# Side-chain replacements in a minibinder against a helix-turn-helix DNA binding domain protein

The site on this helix-turn-helix DNA binding domain protein posed a problem of mixed chemistry. Its helices and loops presented aromatic rings among acidic and basic side chains, so a binder had to cover nonpolar surface while leaving the charges with partners or with water.

Target sequence: MKLQNAAALAIVAVGAASLVQRERHQQQQNQVAVTQNQLEWLRHLTTHPDFAQLWKPEDLTVDEYIKLMHVNGLLCALSLRHRLGVLRGRPLRHCANWVMKHEYGRKYWERFGSYRVEEADVDGTAIAFNDAMSAAYDHERPCTTS

Starting minibinder, 76 residues: QSVKELHEAAKKSPGALMKFNKVMTDLFGHISQRSAEAGLSEDKVDQLRYEVILNAPGMSYEEAYKFIEELVEKYK

Here is the predicted structure of the unmutated complex.
């Protein structure tokens, strides 16, 4: 009696674990596809100044907008690598610092960073990535103490 | 609710620009799905994307998706 019940519970638990793992892989595949579509859109925008001119904010030149969208694409790629588990901890911090050493890395975060943070909402992985970017932004700011 | 309205808002607002990028990403996803279903070559998919980028600023969301369907048929 108890052995039969334990075996049935184990079969159900294995089935449930398999379904959770399959759902996890499907979500990762969806994230890759969304990132690919985003990078493809950004590639068209950044390689065709006529498109950049059409879509740029009023306060930016075409060149400034293209540079910001290159950073956007870089962060999308890094965010995906972080979500897939191949960029975490110290390597993530090094990449984030490297991005924020560049003028347009910092300009991107100044302009769009708060919206990326809001967009993450309750997505813990996105929150962790954005925390790393924000920490790098604060770390790589030029010292203005006189 | 339209690409046109988001385009105009994106000129003044970083938040609207981020939403606009999401809409364009969704349109590109639709292009990719429909092009794969129709068996379009990569060169034709790129041409379709090019046409969507040029024309989306004048469209509602519904018009943009309908335009994509028309282009898929054109390039079949």

All structures here were computer models, and every effect on binding was predicted from them, not measured. Each design was made from the best one so far, called the baseline, and compared with it.

## Helices 2 and 3 and their flanks

For Y50->F, the computed binding to the target was essentially unaltered. In binder helix 3, Y50 had rested against target F51. Phenylalanine kept that contact and also reached target H44 and H48, while binder D46 gained a hydrogen bond to H44. The tyrosine hydroxyl appeared dispensable, but the added contacts brought no evident benefit, and the start remained the baseline.

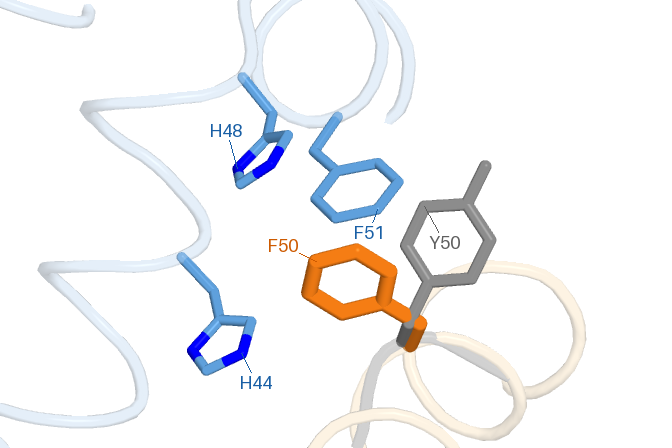
Y50->F beside target H44, H48 and F51, with the old side chain in gray, the new one in orange and the target's residues in blue. These views use one predicted model apiece and draw its polar contacts as dashes; a bond that most other predictions lack is treated as absent in the text.

With F28->Y and R49->N, the modeled association seemed to deteriorate. Binder F28, in helix 2, had lain against target E40, W41 and H44, and binder R49, in helix 3, had touched H44 and formed a salt bridge with E40. The new design could not be placed reliably on the target. An extra hydroxyl in a packed spot or the loss of a long cation could each have been responsible.

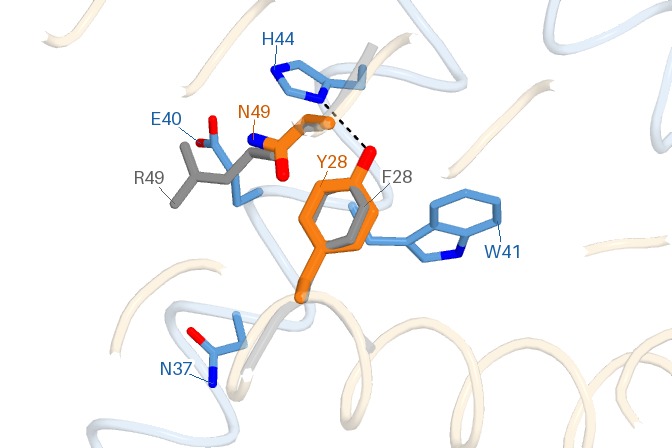
F28->Y and R49->N, shown with target N37, E40, W41 and H44.

Predicted binding went down with M24->V and R49->Y. Valine in helix 2 kept the methionine's contact with target W41 and added W55. Tyrosine still covered target E40 and H44 but, being neutral, could not preserve the salt bridge. Both designs lacking R49 fell behind, which suggested that its charge was useful, although neither changed it alone.

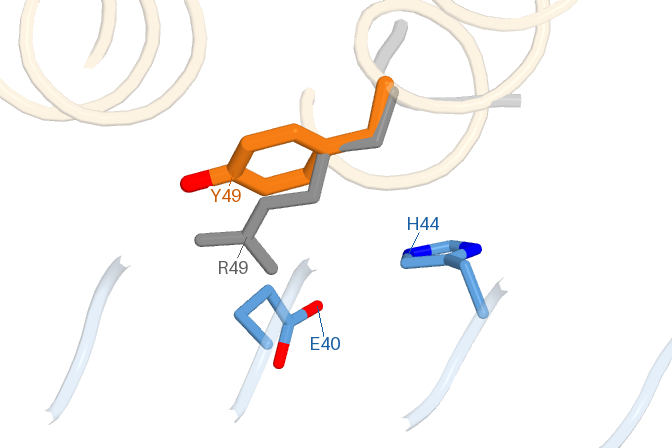
R49->Y next to target E40 and H44.

Modeling suggested that, upon V3->E and G29->S, the binder lost a great deal of affinity. V3, in binder helix 1, had only grazed target W55, and G29, in helix 2, had only grazed target N37. No dependable arrangement of the complex emerged, and such faint starting contacts did not explain so large a loss or show which replacement caused it.

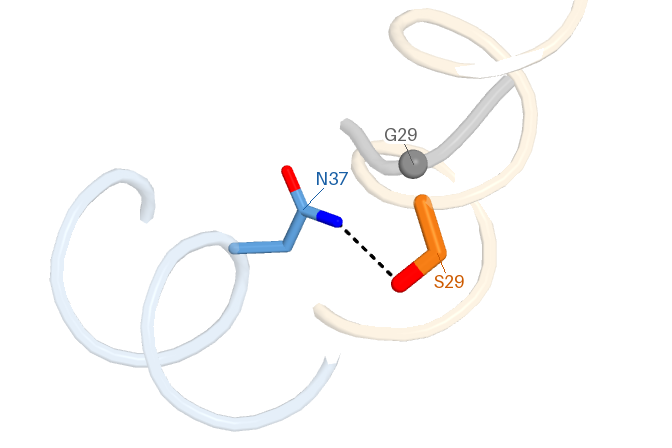
G29->S near target N37.

As a result of F28->M and D46->L, predicted affinity decreased. Methionine held on to target W41 but gave up the ring's contacts with E40 and H44. In helix 3, binder D46 had formed a salt bridge with target R43 while sitting near the like charge of E40, whereas leucine merely brushed E40. Elsewhere, binder N21 gained packing against target W41, and binder M18 lost target R116. Any relief of charge repulsion was apparently outweighed by the lost packing, the lost ion pair or both.

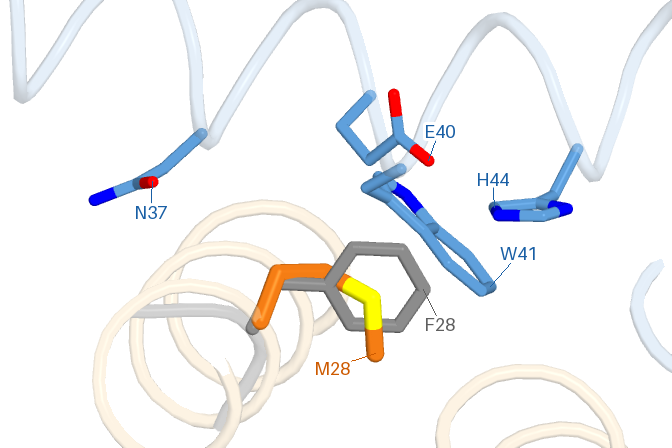
F28->M among target N37, E40, W41 and H44.

Next to the baseline, the F28->L design was predicted to bind far worse. This replacement isolated the binder ring that had spanned target E40, W41 and H44, and without it the binding geometry was uncertain. Leucine is also hydrophobic, so the position probably needed something more specific, such as a broad, flat face against the target's tryptophan and histidine.

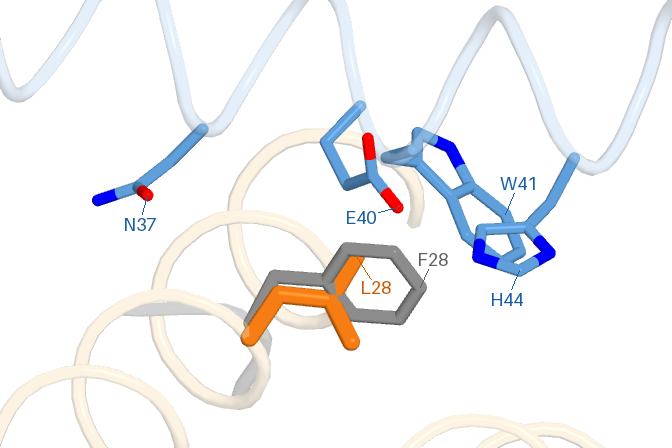
F28->L with target N37, E40, W41 and H44.

## Helix 1 and the target loop

The computation for A10->W gave much weaker binding. Binder A10 had made only glancing contact with target P57, and the tryptophan design had no trustworthy bound structure. A likely reading was that the light contact of a methyl group did not signal enough room for a bulky indole.

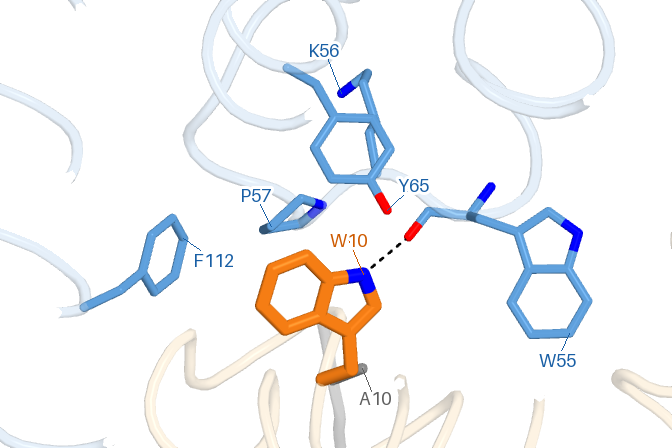
A10->W with target W55, K56, P57, Y65 and F112.

With K11->M and F28->L, the predicted association seemed to deteriorate sharply. Binder K11 had leaned on target E58, and their backbones had shared a hydrogen bond. Methionine could in principle keep a backbone bond, but the model was too uncertain to tell. Because F28->L had already caused a large drop alone, this design said little about position 11.

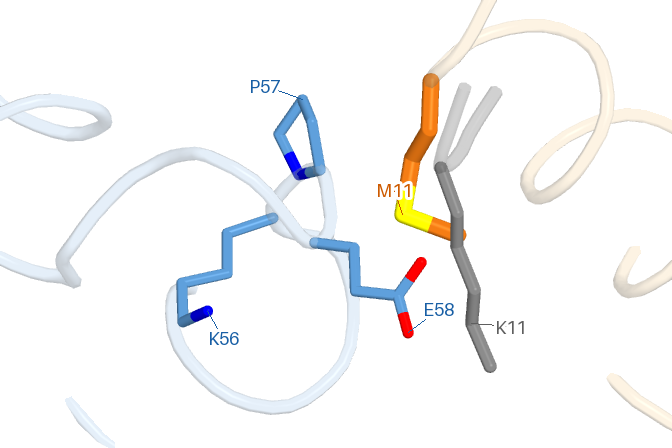
K11->M alongside target K56, P57 and E58.

## The charged edges and nearby packing

For K22->Y with I53->L, expected binding went down. In binder helix 2, tyrosine still lay against target E119 but exchanged the lysine's salt bridge for a hydrogen bond. In helix 3, I53 had fitted among target W41, H44, F51 and W55, and leucine kept all of these except W55. Binder L17 also picked up target Y65. Moving the side-chain branch at position 53 may have loosened the fit among the rings, though that replacement was not tested alone.

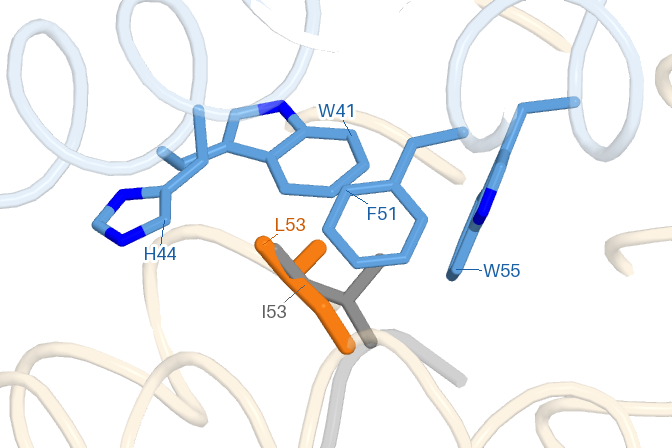
I53->L among target W41, H44, F51 and W55.

Modeling suggested that the binder retained its affinity upon K22->S. The short serine made no lasting contact with the target, so the salt bridge to target E119 disappeared, while binder L17 again reached target Y65. That ion pair seemed to contribute little, as is common when water competes for the charges. This pointed toward I53->L as the costlier part of the previous design, without proving it. The baseline kept K22.

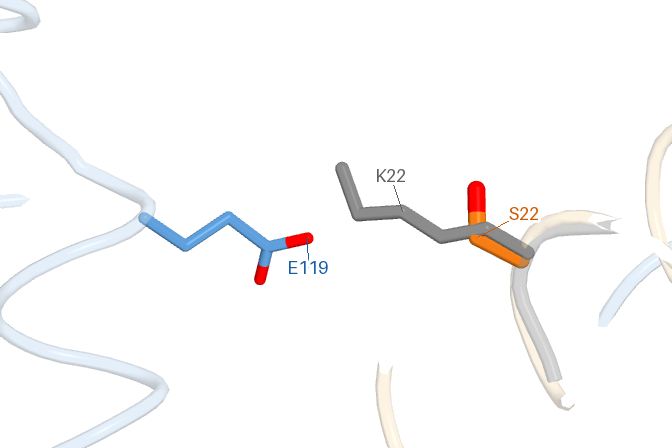
K22->S opposite target E119.

As a result of Y50->K and E69->D, predicted affinity increased greatly, and this design became the baseline. Binder K50 preserved the contact with target F51 and added H44, plausibly through the nonpolar stretch of its side chain. Binder D46 gained a hydrogen bond to target H44, and binder M18 lost target R116. Position 69, in binder helix 4, had no persistent target contact with either acid. Y50->F had produced similar new contacts with H44 without a gain, so the contacts did not fully explain the result, and neither replacement could be credited alone.

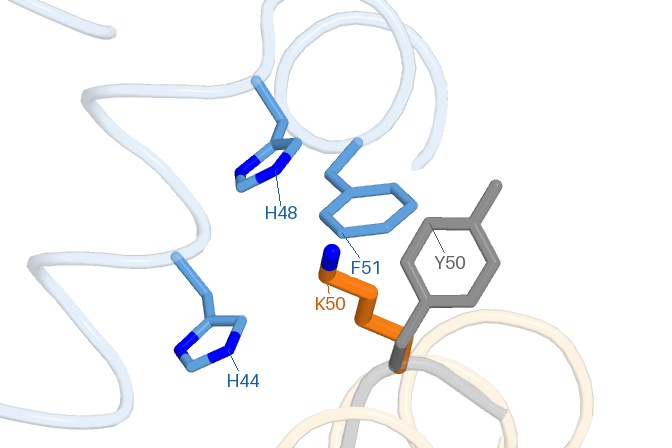
Y50->K beside target H44, H48 and F51.

Compared with this new baseline, the D46->T design was computed to bind worse. The binder's aspartate had paired with target R43 and hydrogen-bonded to H44. Threonine only skimmed H44, and binder K50 lost its packing on that histidine too. The carboxylate's partnerships appeared to be worth more than the cost of sitting near target E40.

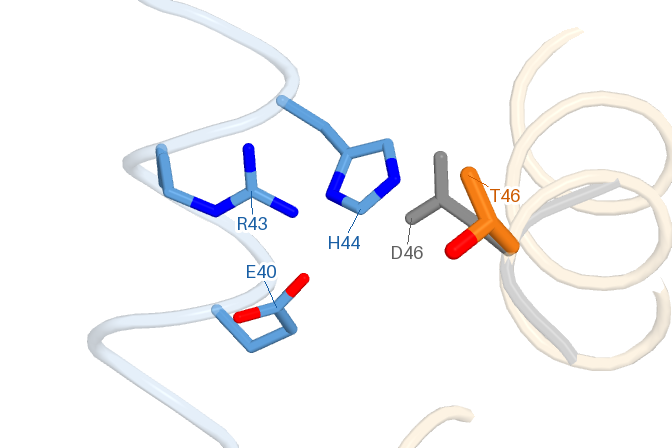
D46->T with target E40, R43 and H44.

For K22->R, computed binding was about the same, and lysine stayed in the baseline. Arginine maintained the salt bridge to target E119 without the lysine's packing, and binder M18 regained target R116. Together with the serine result, this suggested a position tolerant of quite different polar side chains.

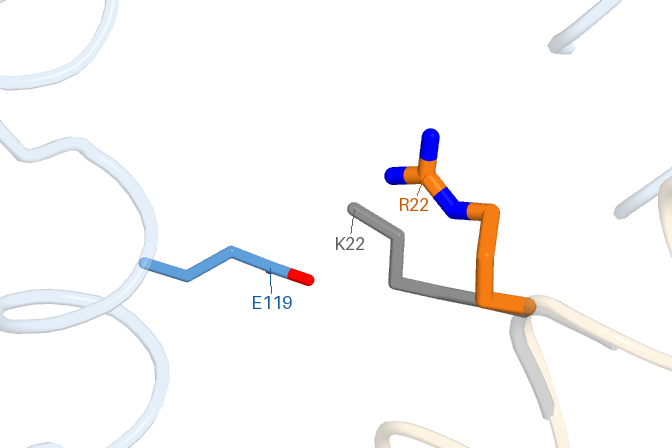
K22->R opposite target E119.

With D46->L alone, the modeled association seemed to weaken. Leucine settled against target H44 but could offer neither a hydrogen bond to it nor a charge to target R43, and binder K50 again lost H44. Nonpolar contact evidently did not substitute for the aspartate's polar interactions, in line with the earlier designs that removed it.

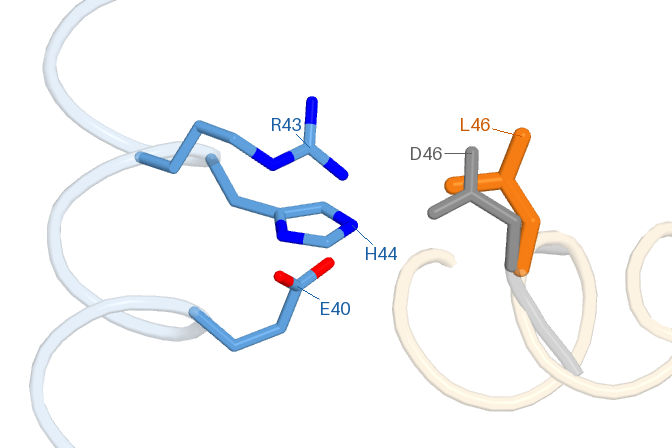
D46->L with target E40, R43 and H44.

## Along the face of helix 2

Predicted binding stayed put with G29->A, which was not carried forward. Like glycine, alanine scarcely met target N37, and binder R49 no longer sat close to the like charge of target R43. A methyl group thus seemed to fit here. That cast some suspicion on V3->E in the earlier pair with G29->S, although serine need not behave like alanine.

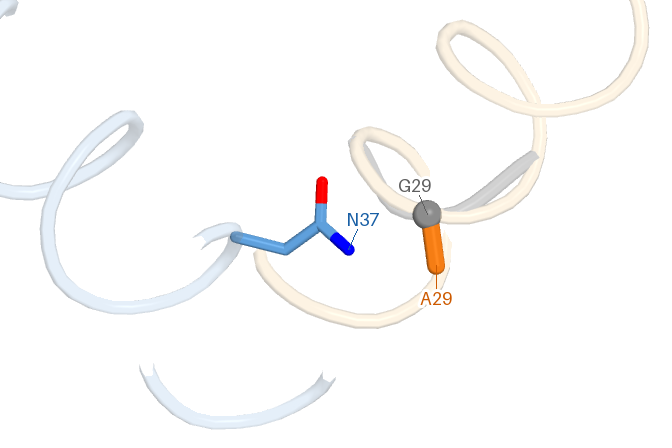
G29->A near target N37.

Modeling indicated that, upon M24->Y, the binder lost much of its affinity. In this baseline, binder M24 touched target W41 and W55. Tyrosine touched both as well, and binder L17 gained target Y65, so the contacts alone did not account for the loss. A rigid ring with a polar tip may have suited the space beside the tryptophans less well than a flexible thioether.

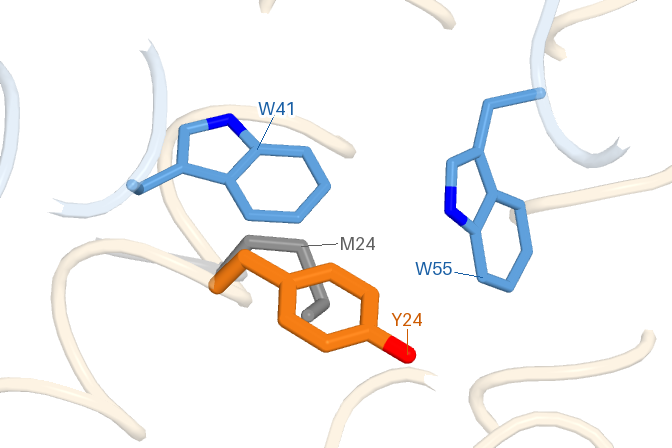
M24->Y against target W41 and W55.

As a result of L17->V, expected affinity increased, and valine joined K50 and D69 in the baseline. Binder L17 had contacted target P57 and F112, whereas valine kept only F112. Binder V3 now packed against target W55 and binder M18 against R116, while binder K22 lost its salt bridge to target E119 and binder I53 its packing on W55. These scattered changes suggested that the shorter side chain let the binder seat itself a little differently, though no single contact explained the gain.

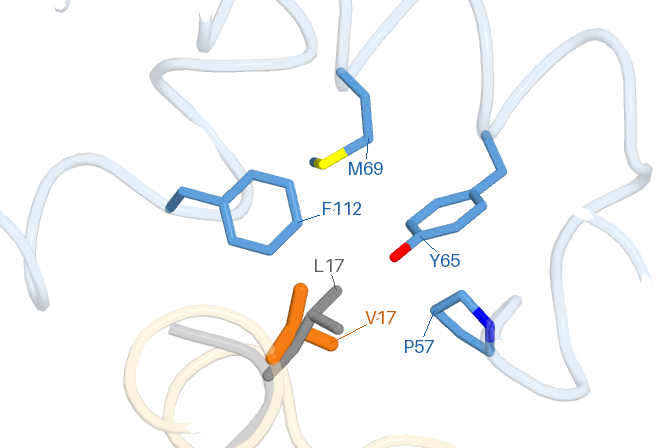
L17->V with target P57, Y65, M69 and F112.

Next to that baseline, the F20->A design was predicted to bind better, and it was kept. Binder F20 had lain against target W41 and W55, and alanine retained only W55. Binder K11 gained hydrogen bonds to the backbone of target L54 and K56, and binder M24 gained packing on target W55 as binder V3 lost it. Removing the ring may have eased crowding at the tryptophans and let helix 1 engage the target's backbone.

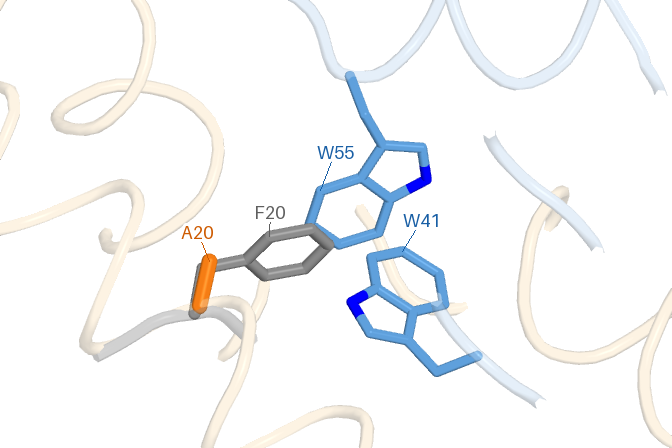
F20->A against target W41 and W55.

## The whole interface

The best design overall carried L17->V, F20->A, Y50->K and E69->D. It was predicted to bind far better than the start, and its interface was modeled with confidence.

Final sequence: QSVKELHEAAKKSPGAVMKANKVMTDLFGHISQRSAEAGLSEDKVDQLRKEVILNAPGMSYEEAYKFIDELVEKYK

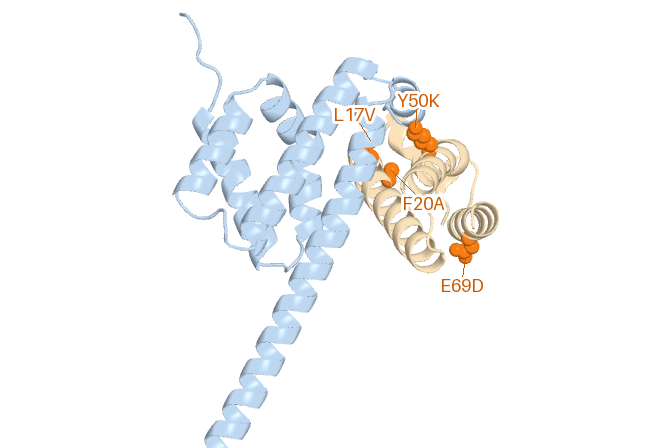
The final complex, with the target in pale blue, the binder in pale orange and the side chains that differ from the start as orange spheres.

The predictions favored a binder that covered target W41, H44, F51 and W55 with nonpolar side chains of the right shape: phenylalanine at binder position 28, flexible methionine at 24 and, less certainly, isoleucine at 53. Smaller residues were preferred at 17 and 20, where valine met target F112 and alanine met W55. Binder H7, P14, M18 and N21 also lined the modeled interface but were never varied.

Around that core, the predictions favored aspartate at binder position 46 for target R43 and H44, probably arginine at 49 for target E40, and K50 together with D69. Binder K11 tied helix 1 to the target's backbone, while position 22 accepted serine or arginine and position 29 accepted alanine. The replacements to avoid, on these predictions, were bulky rings at 10 and 24, leucine at 28, and neutral side chains in place of the carboxylate at 46.